Side-chain changes in a minibinder against a nuclear transport factor 2 family protein

A methionine on a strand of the target lay between two helices of the starting 72-residue minibinder, at a site that extended over a neighbouring helix and loops. The target was a nuclear transport factor 2 family protein from Hyphomicrobiales, or possibly one domain of it. All structures and effects on binding were computed, not measured.

Target sequence: MPSDPVWTLERSFWLEGASFYDAHLHAGAVMIFPHMGTLDRISIIESLAAASRWTEVEMEERHTAAADHTIVLTYLAVAHRDTDPPYRAFCSSTYVRTGDDWMMLAHQQTPQD

Starting binder: MSNSFWDRNLKKMSPEAKRSAKENGIDPKQIIMLMIQSPNAPELEAKTPDGVVIITRKRKGDKYYLTFKRLK

Co-folded model of the target and the binder:
Amino acid sequence: MPSDPVWTLERSFWLEGASFYDAHLHAGAVMIFPHMGTLDRISIIESLAAASRWTEVEMEERHTAAADHTIVLTYLAVAHRDTDPPYRAFCSSTYVRTGDDWMMLAHQQTPQD
Amino acid sequence: MSNSFWDRNLKKMSPEAKRSAKENGIDPKQIIMLMIQSPNAPELEAKTPDGVVIITRKRKGDKYYLTFKRLK
């Protein structure tokens, strides 16, 4: 399926660190974290140093929407890390095709609770 | 996108919380980054040259207040 590569990328954005982000975030990428507002690319990557990455993530209730050169993913994330309770959030991510690659342009999390 | 995100979120910390963070050797910006990466954690862990500090966050209105406990 055309969307399978982006689901692999989406999982990696939860589990991987700064080098993965630097390679796969679009130049104009933005993210909205709960209660914090919009972060730009540089600040997103900088923030990764503050805590350990998630060690597991389940992505439930997956949906895709596609337009020319664009894929939007929506899902319920269930993320796990040794020191934290499980984190559940409804998420969206937007990927744009750049040459042969998909790059994340936008991501937003809405905590389930 | 200049510093508006950082300015807005720093303003949500009470002046007392910012002062206490600096007294414990913690940059308030580091605390904001901990919140970004640990949205569901009841306590945040900050590593400093003098050891680990546990930060508990309580939101009151448009501000949040922090308590700091240094682990021995």
């Amino acid at each position: 399926m055309p969307s399978d590569p982006v689901w692999t990328l989406e999982r990696s954005f939860w589990l991987e660190g700064a080098s993965f982000y630097d390679a796969h975030l679009h130049a104009g990428a933005v993210m909205i974290f709960p209660h914090m507002g919009t972060l730009d690319r540089i600040s997103i990557i900088e923030s990764l140093a503050a805590a350990s990455r998630w060690t597991e993530v389940e992505m439930e209730e997956r949906h895709t929407a596609a337009a020319d050169h664009t894929i939007v993913l929506t899902y319920l994330a269930v993320a796990h890390r040794d020191t934290d309770p499980p984190y559940r959030a409804f998420c969206s991510s937007t990927y744009v095709r750049t040459g042969d690659d998909w790059m994340m342009l936008a991501h937003q999390q809405t905590p389930q609770d | 996108m200049s510093n508006s995100f950082w300015d807005r979120n720093l303003k949500k910390m009470s002046p007392e919380a910012k002062r206490s963070a600096k007294e414990n050797g913690i940059d308030p910006k580091q605390i904001i980054m901990l919140m970004i990466q640990s949205p569901n954690a009841p306590e945040l862990e900050a590593k400093t040259p003098d050891g680990v500090v546990i930060i508990t966050r309580k939101r009151k209105g448009d501000k949040y207040y922090l308590t700091f406990k240094r682990l021995k």

The binder's first helix met target residues His35 to Leu39, its third helix lay against target Met36 and Glu46 to Ala50, and the following loop reached target Arg81 and Pro85 to Tyr87. All changes were in the binder. Each mutant was compared with the working design, the best so far, and replaced it only if it improved on it.

The Q30K mutant was about as good a predicted binder as the starting design. Neither glutamine nor lysine at this third-helix position held a contact with the target, so the added charge apparently had no partner.

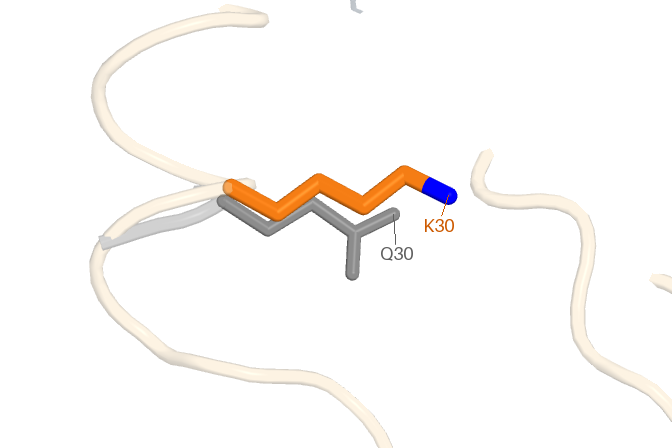
Q30K, with no target residue near enough to draw; close-ups show old side chains in gray, new ones in orange and target residues in blue. Each close-up shows one of several predicted models, with close polar atoms joined by dashes; a bond that most other predictions lack is treated as absent in the text.

F5M+W6N+Q37Y gave a far poorer predicted binder, with no reliable placement on the target. Binder Phe5 had rested on target Met36, Gly37 and Leu39, Trp6 had grazed the site, and Gln37 had hydrogen-bonded to target Ser47. Losing two aromatic rings or replacing the polar glutamine could each have been responsible.

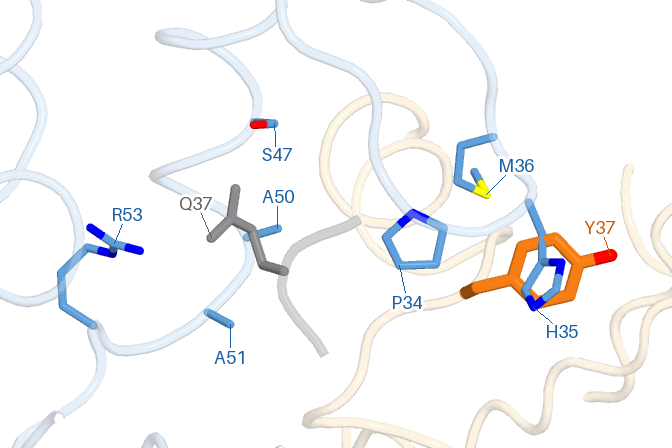
Q37Y overlaid on the working design's pose, with target residues including Ser47, Ala50 and Arg53.

F5W+A41V+E45S was also a far poorer predicted binder and could not be positioned with confidence. Binder Ala41 had only brushed target Asp84, and Glu45 had no lasting contact. The larger ring at position 5 may have fitted badly against the target strand, although it was not tested alone.

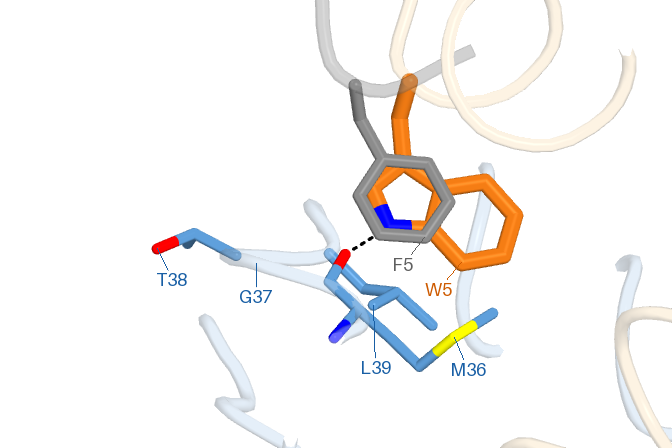
F5W beside target Met36, Gly37, Thr38 and Leu39.

With N9Q+Q30R+I36M, the design became a far poorer predicted binder whose position was unresolved. Binder Asn9 had hydrogen-bonded to the backbone of target Met36, and binder Ile36 had sat among target Phe33, Met36, Leu39 and Ser47. Lengthening either side chain could have crowded the interface, whereas position 30 had made no steady contact.

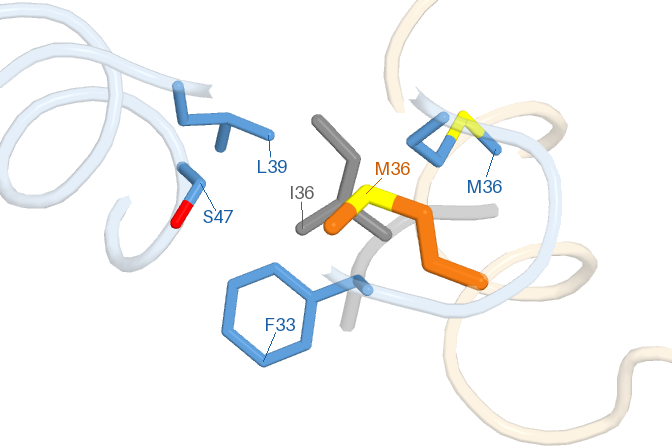
I36M among target Phe33, Met36, Leu39 and Ser47.

F5L+Q37Y+A41E likewise yielded a far poorer predicted binder with no dependable pose. It removed the binder's ring beside target Leu39, replaced the glutamine bonded to target Ser47, and put an acid where alanine had approached the acidic target Asp84. These possible costs could not be separated.

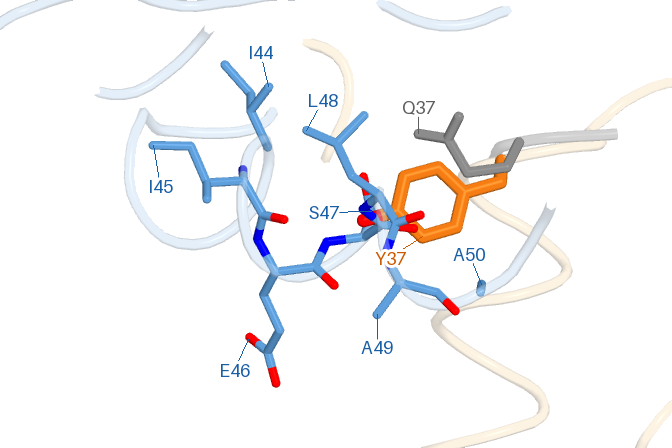
Q37Y superimposed on the working design's pose, alongside target Ile44 to Ala50.

K12R made a better predicted binder and became the working design. Like lysine, the first-helix arginine hydrogen-bonded to the backbone of target His35, and binder Pro39 gained a contact with target Pro34. Arginine offers more donor groups and may have held the backbone carbonyl more securely, though its own contacts showed no difference.

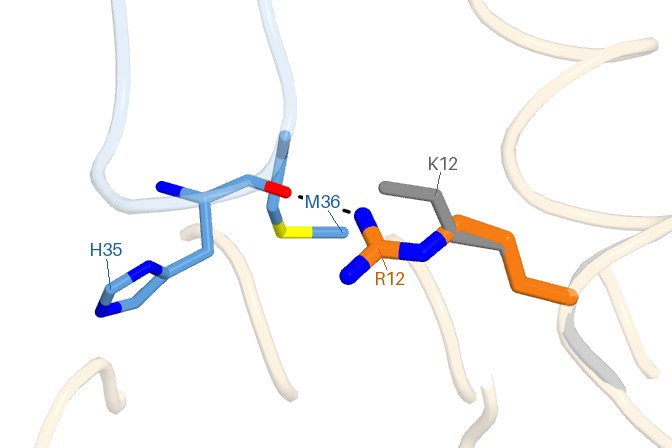
K12R next to target His35 and Met36.

The Q37W+P39F+R59N mutant was a far poorer predicted binder, and its placement was uncertain. Binder Pro39 had lain against target Pro34 and Tyr87, and Arg59, on the second strand, against target His35. Two large rings replacing Gln37 and Pro39 may have overfilled this end of the site.

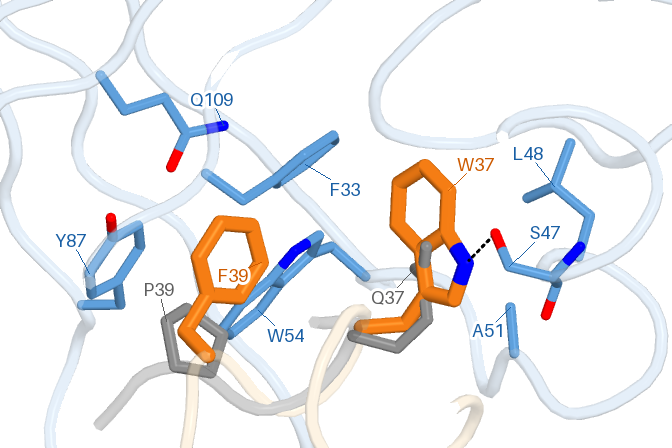
Q37W+P39F with target residues including Phe33, Ser47, Trp54 and Tyr87.

M35F+Q37Y+N40M produced a far poorer predicted binder that found no convincing position. Binder Met35 had touched target Met36, while Asn40 had bonded to the backbone of target Pro86 and leaned on Tyr87. Methionine could not supply that side-chain hydrogen bond, but Q37Y, shared with two earlier poor mutants, was also suspect.

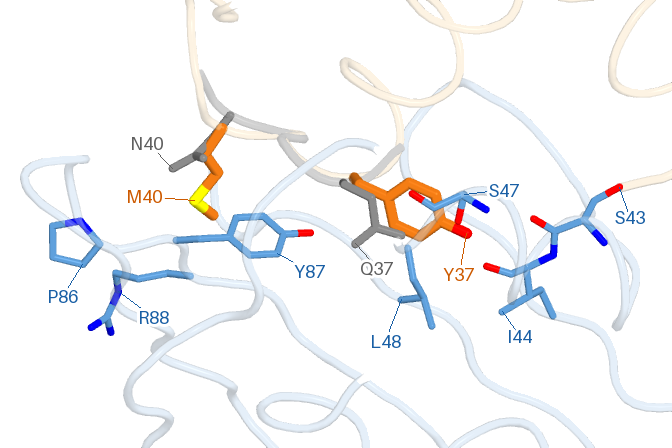
Q37Y+N40M placed on the working design's pose, near target Ser47, Leu48, Pro86 and Tyr87.

M1S+W6Y+I36V was a better predicted binder, and all three changes were carried forward. Binder Ser1 skimmed target Asp40, where methionine had lacked a steady contact. Tyr6 hydrogen-bonded to target Glu46, whereas tryptophan had bonded to and rested on Ser43, and the smaller Val36 kept all of isoleucine's partners. Binder Arg8 gained a bond to the backbone of target Thr38 and Pro42 met target Pro85, while Phe5 left target Gly37. Slightly smaller side chains may have let the helices settle, but no single change could be credited.

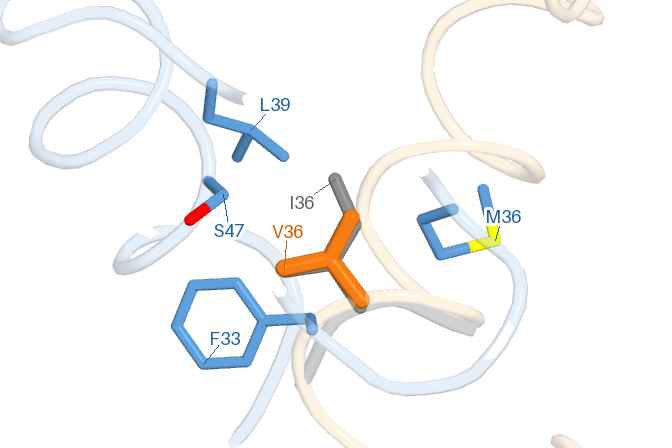
I36V surrounded by target Phe33, Met36, Leu39 and Ser47.

I32V+R57Q+R59I left a comparable predicted binder and was set aside. Binder position 32 still grazed target Met36, and position 57 stayed out of contact. Ile59 packed against target His35 without arginine's hydrogen bond. New packing elsewhere, on target Ser43, Trp54 and Pro111, may have offset lost bonds to Glu46 and Pro86 and lost packing on Pro85.

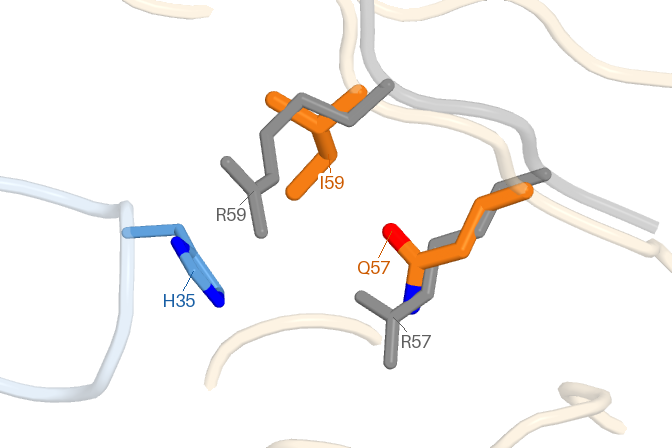
R59I and R57Q with target His35.

The M33G mutant was neither a better nor a poorer predicted binder, and was not kept. Binder Met33 had covered target Glu46 and Ser47, whereas glycine scarcely reached Ser47 and Ala50. Binder Tyr6 traded its Glu46 bond for packing on target Ser43, and Asn40 lost its bond to target Pro86. The methionine's packing on this largely polar patch seemed to contribute little.

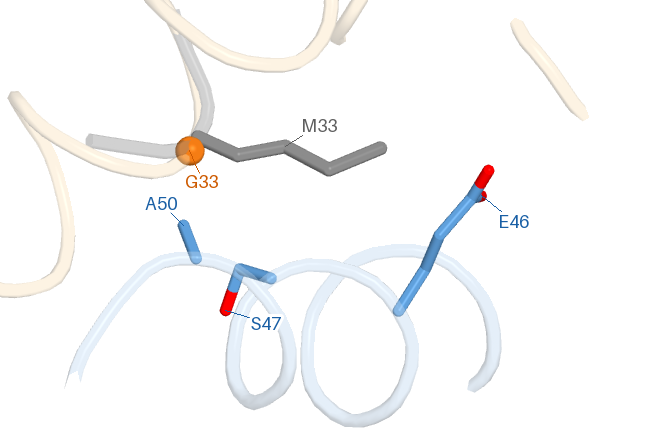
M33G facing target Glu46, Ser47 and Ala50.

V52K gave an essentially equivalent predicted binder and was not adopted. Neither residue at this position on the binder's second strand engaged the target.

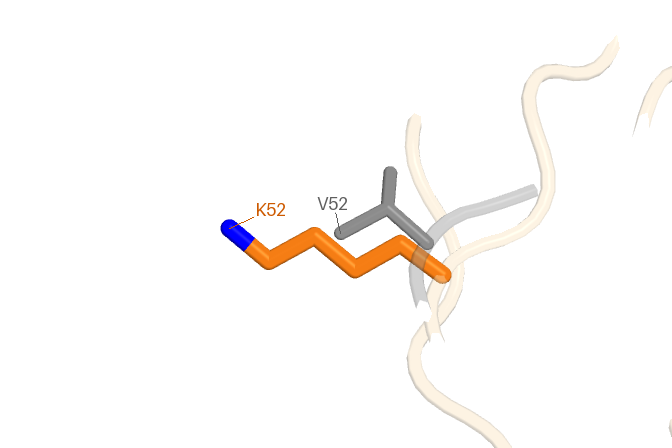
V52K, with no target residue close enough to be shown.

N9S yielded a better predicted binder and entered the working design. Asparagine had packed on target Met36 and bonded to its backbone, whereas serine made only a glancing contact. Binder Phe5 and Tyr6 gained packing on target Ser43, and Tyr64 on target Met36, although Tyr6 lost its bond to Glu46. The smaller side chain may have let its neighbours approach more closely, consistent with the poor result of the mutant carrying the longer Gln9.

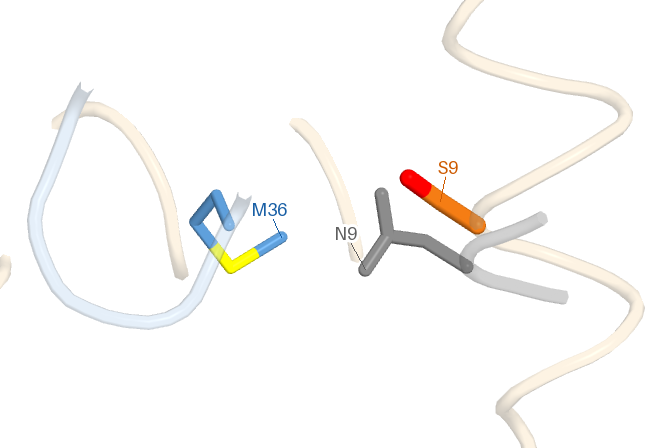
N9S beside target Met36.

Q37W alone was a poorer predicted binder and was discarded. Glutamine had hydrogen-bonded to target Ser47 and Arg53. Tryptophan still bonded to Ser47 and added packing on target Tyr21, Phe33, Ala51 and Arg53, but lost the Arg53 bond. Binder Met33 reached target Ala50, while binder Val36, Asn40 and Pro42 lost contacts with target Ser47, Pro86 and Pro85, respectively. The ring seemed to gain contacts at its neighbours' expense, in keeping with the poor showing of every mutant with an aromatic residue here.

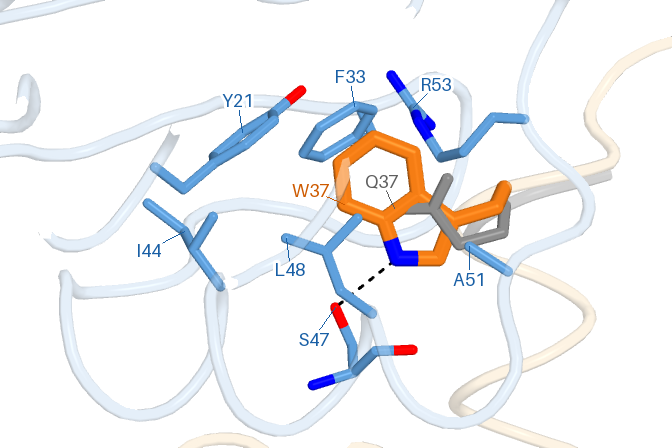
Q37W among target residues including Tyr21, Phe33, Ser47, Leu48 and Arg53.

F5Y+R59I+Y64F was a better predicted binder and became the working design. Binder Tyr5 kept phenylalanine's packing on target Leu39 and Ser43, added Thr38, and exchanged packing on Met36 for a hydrogen bond to its backbone. Ile59 rested on target His35 as arginine had. Phe64, on the third strand, stayed on target Met36 but gave up tyrosine's bond to the His35 backbone. Binder Tyr6, Ile32 and Met33 gained packing on target Glu46, Met36 and Ala50, respectively, and Arg8 lost its Thr38 bond. The new hydroxyl was a plausible source of the gain, but was not isolated.

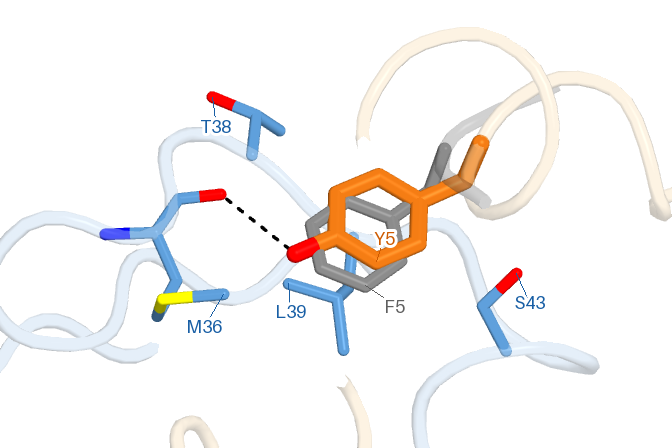
F5Y against target Met36, Thr38, Leu39 and Ser43.

P39W gave a far poorer predicted binder with no trustworthy pose. The binder's proline had fitted against target Pro34 and Tyr87. As this was the only change, the position probably needed proline's small size, its hold on the loop backbone, or both.

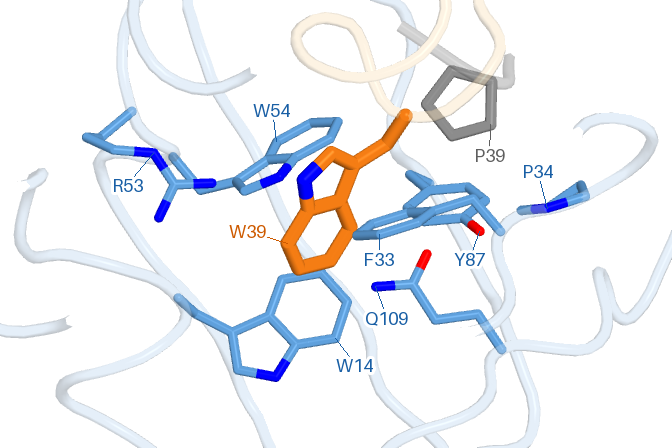
P39W overlaid on the working design's pose, with target residues including Phe33, Pro34, Trp54 and Tyr87.

The best design overall carried M1S+F5Y+W6Y+N9S+K12R+I36V+R59I+Y64F. It was a far better predicted binder than the starting design, with a confidently modelled interface.

Final binder: SSNSYYDRSLKRMSPEAKRSAKENGIDPKQIIMLMVQSPNAPELEAKTPDGVVIITRKIKGDKFYLTFKRLK

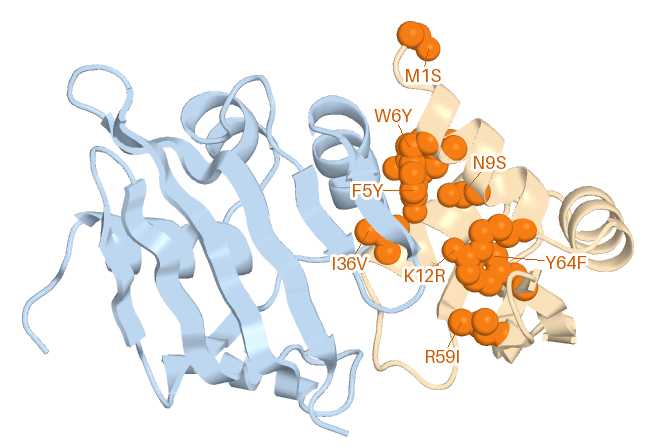
The final complex, with the target in pale blue, the binder in pale orange and side chains differing from the start as orange spheres.

The predictions favored a binder that enclosed target Met36 in nonpolar side chains (Ile32, Met35, Val36 and Phe64) and offered hydrogen bonds to the nearby target backbone through Arg12 and Tyr5. They preferred a small residue at binder position 9. The best design also placed Tyr6 and Lys29 against target Glu46, the latter as a salt bridge, and Ile59 on target His35. At the other end, the predictions favored keeping Gln37 for its bonds to target Ser47 and Arg53, and Pro39 against target Pro34 and Tyr87, with Ser38 and Asn40 bonding to the adjacent target loop. Binder positions 30, 32, 33, 52 and 57 tolerated change without gain. Tryptophan at 37 or 39 was disfavored on its own. Other rings there, longer side chains at 9 or 36, and methionine, leucine or tryptophan at 5 appeared only in combinations that were far poorer predicted binders, and so warranted caution.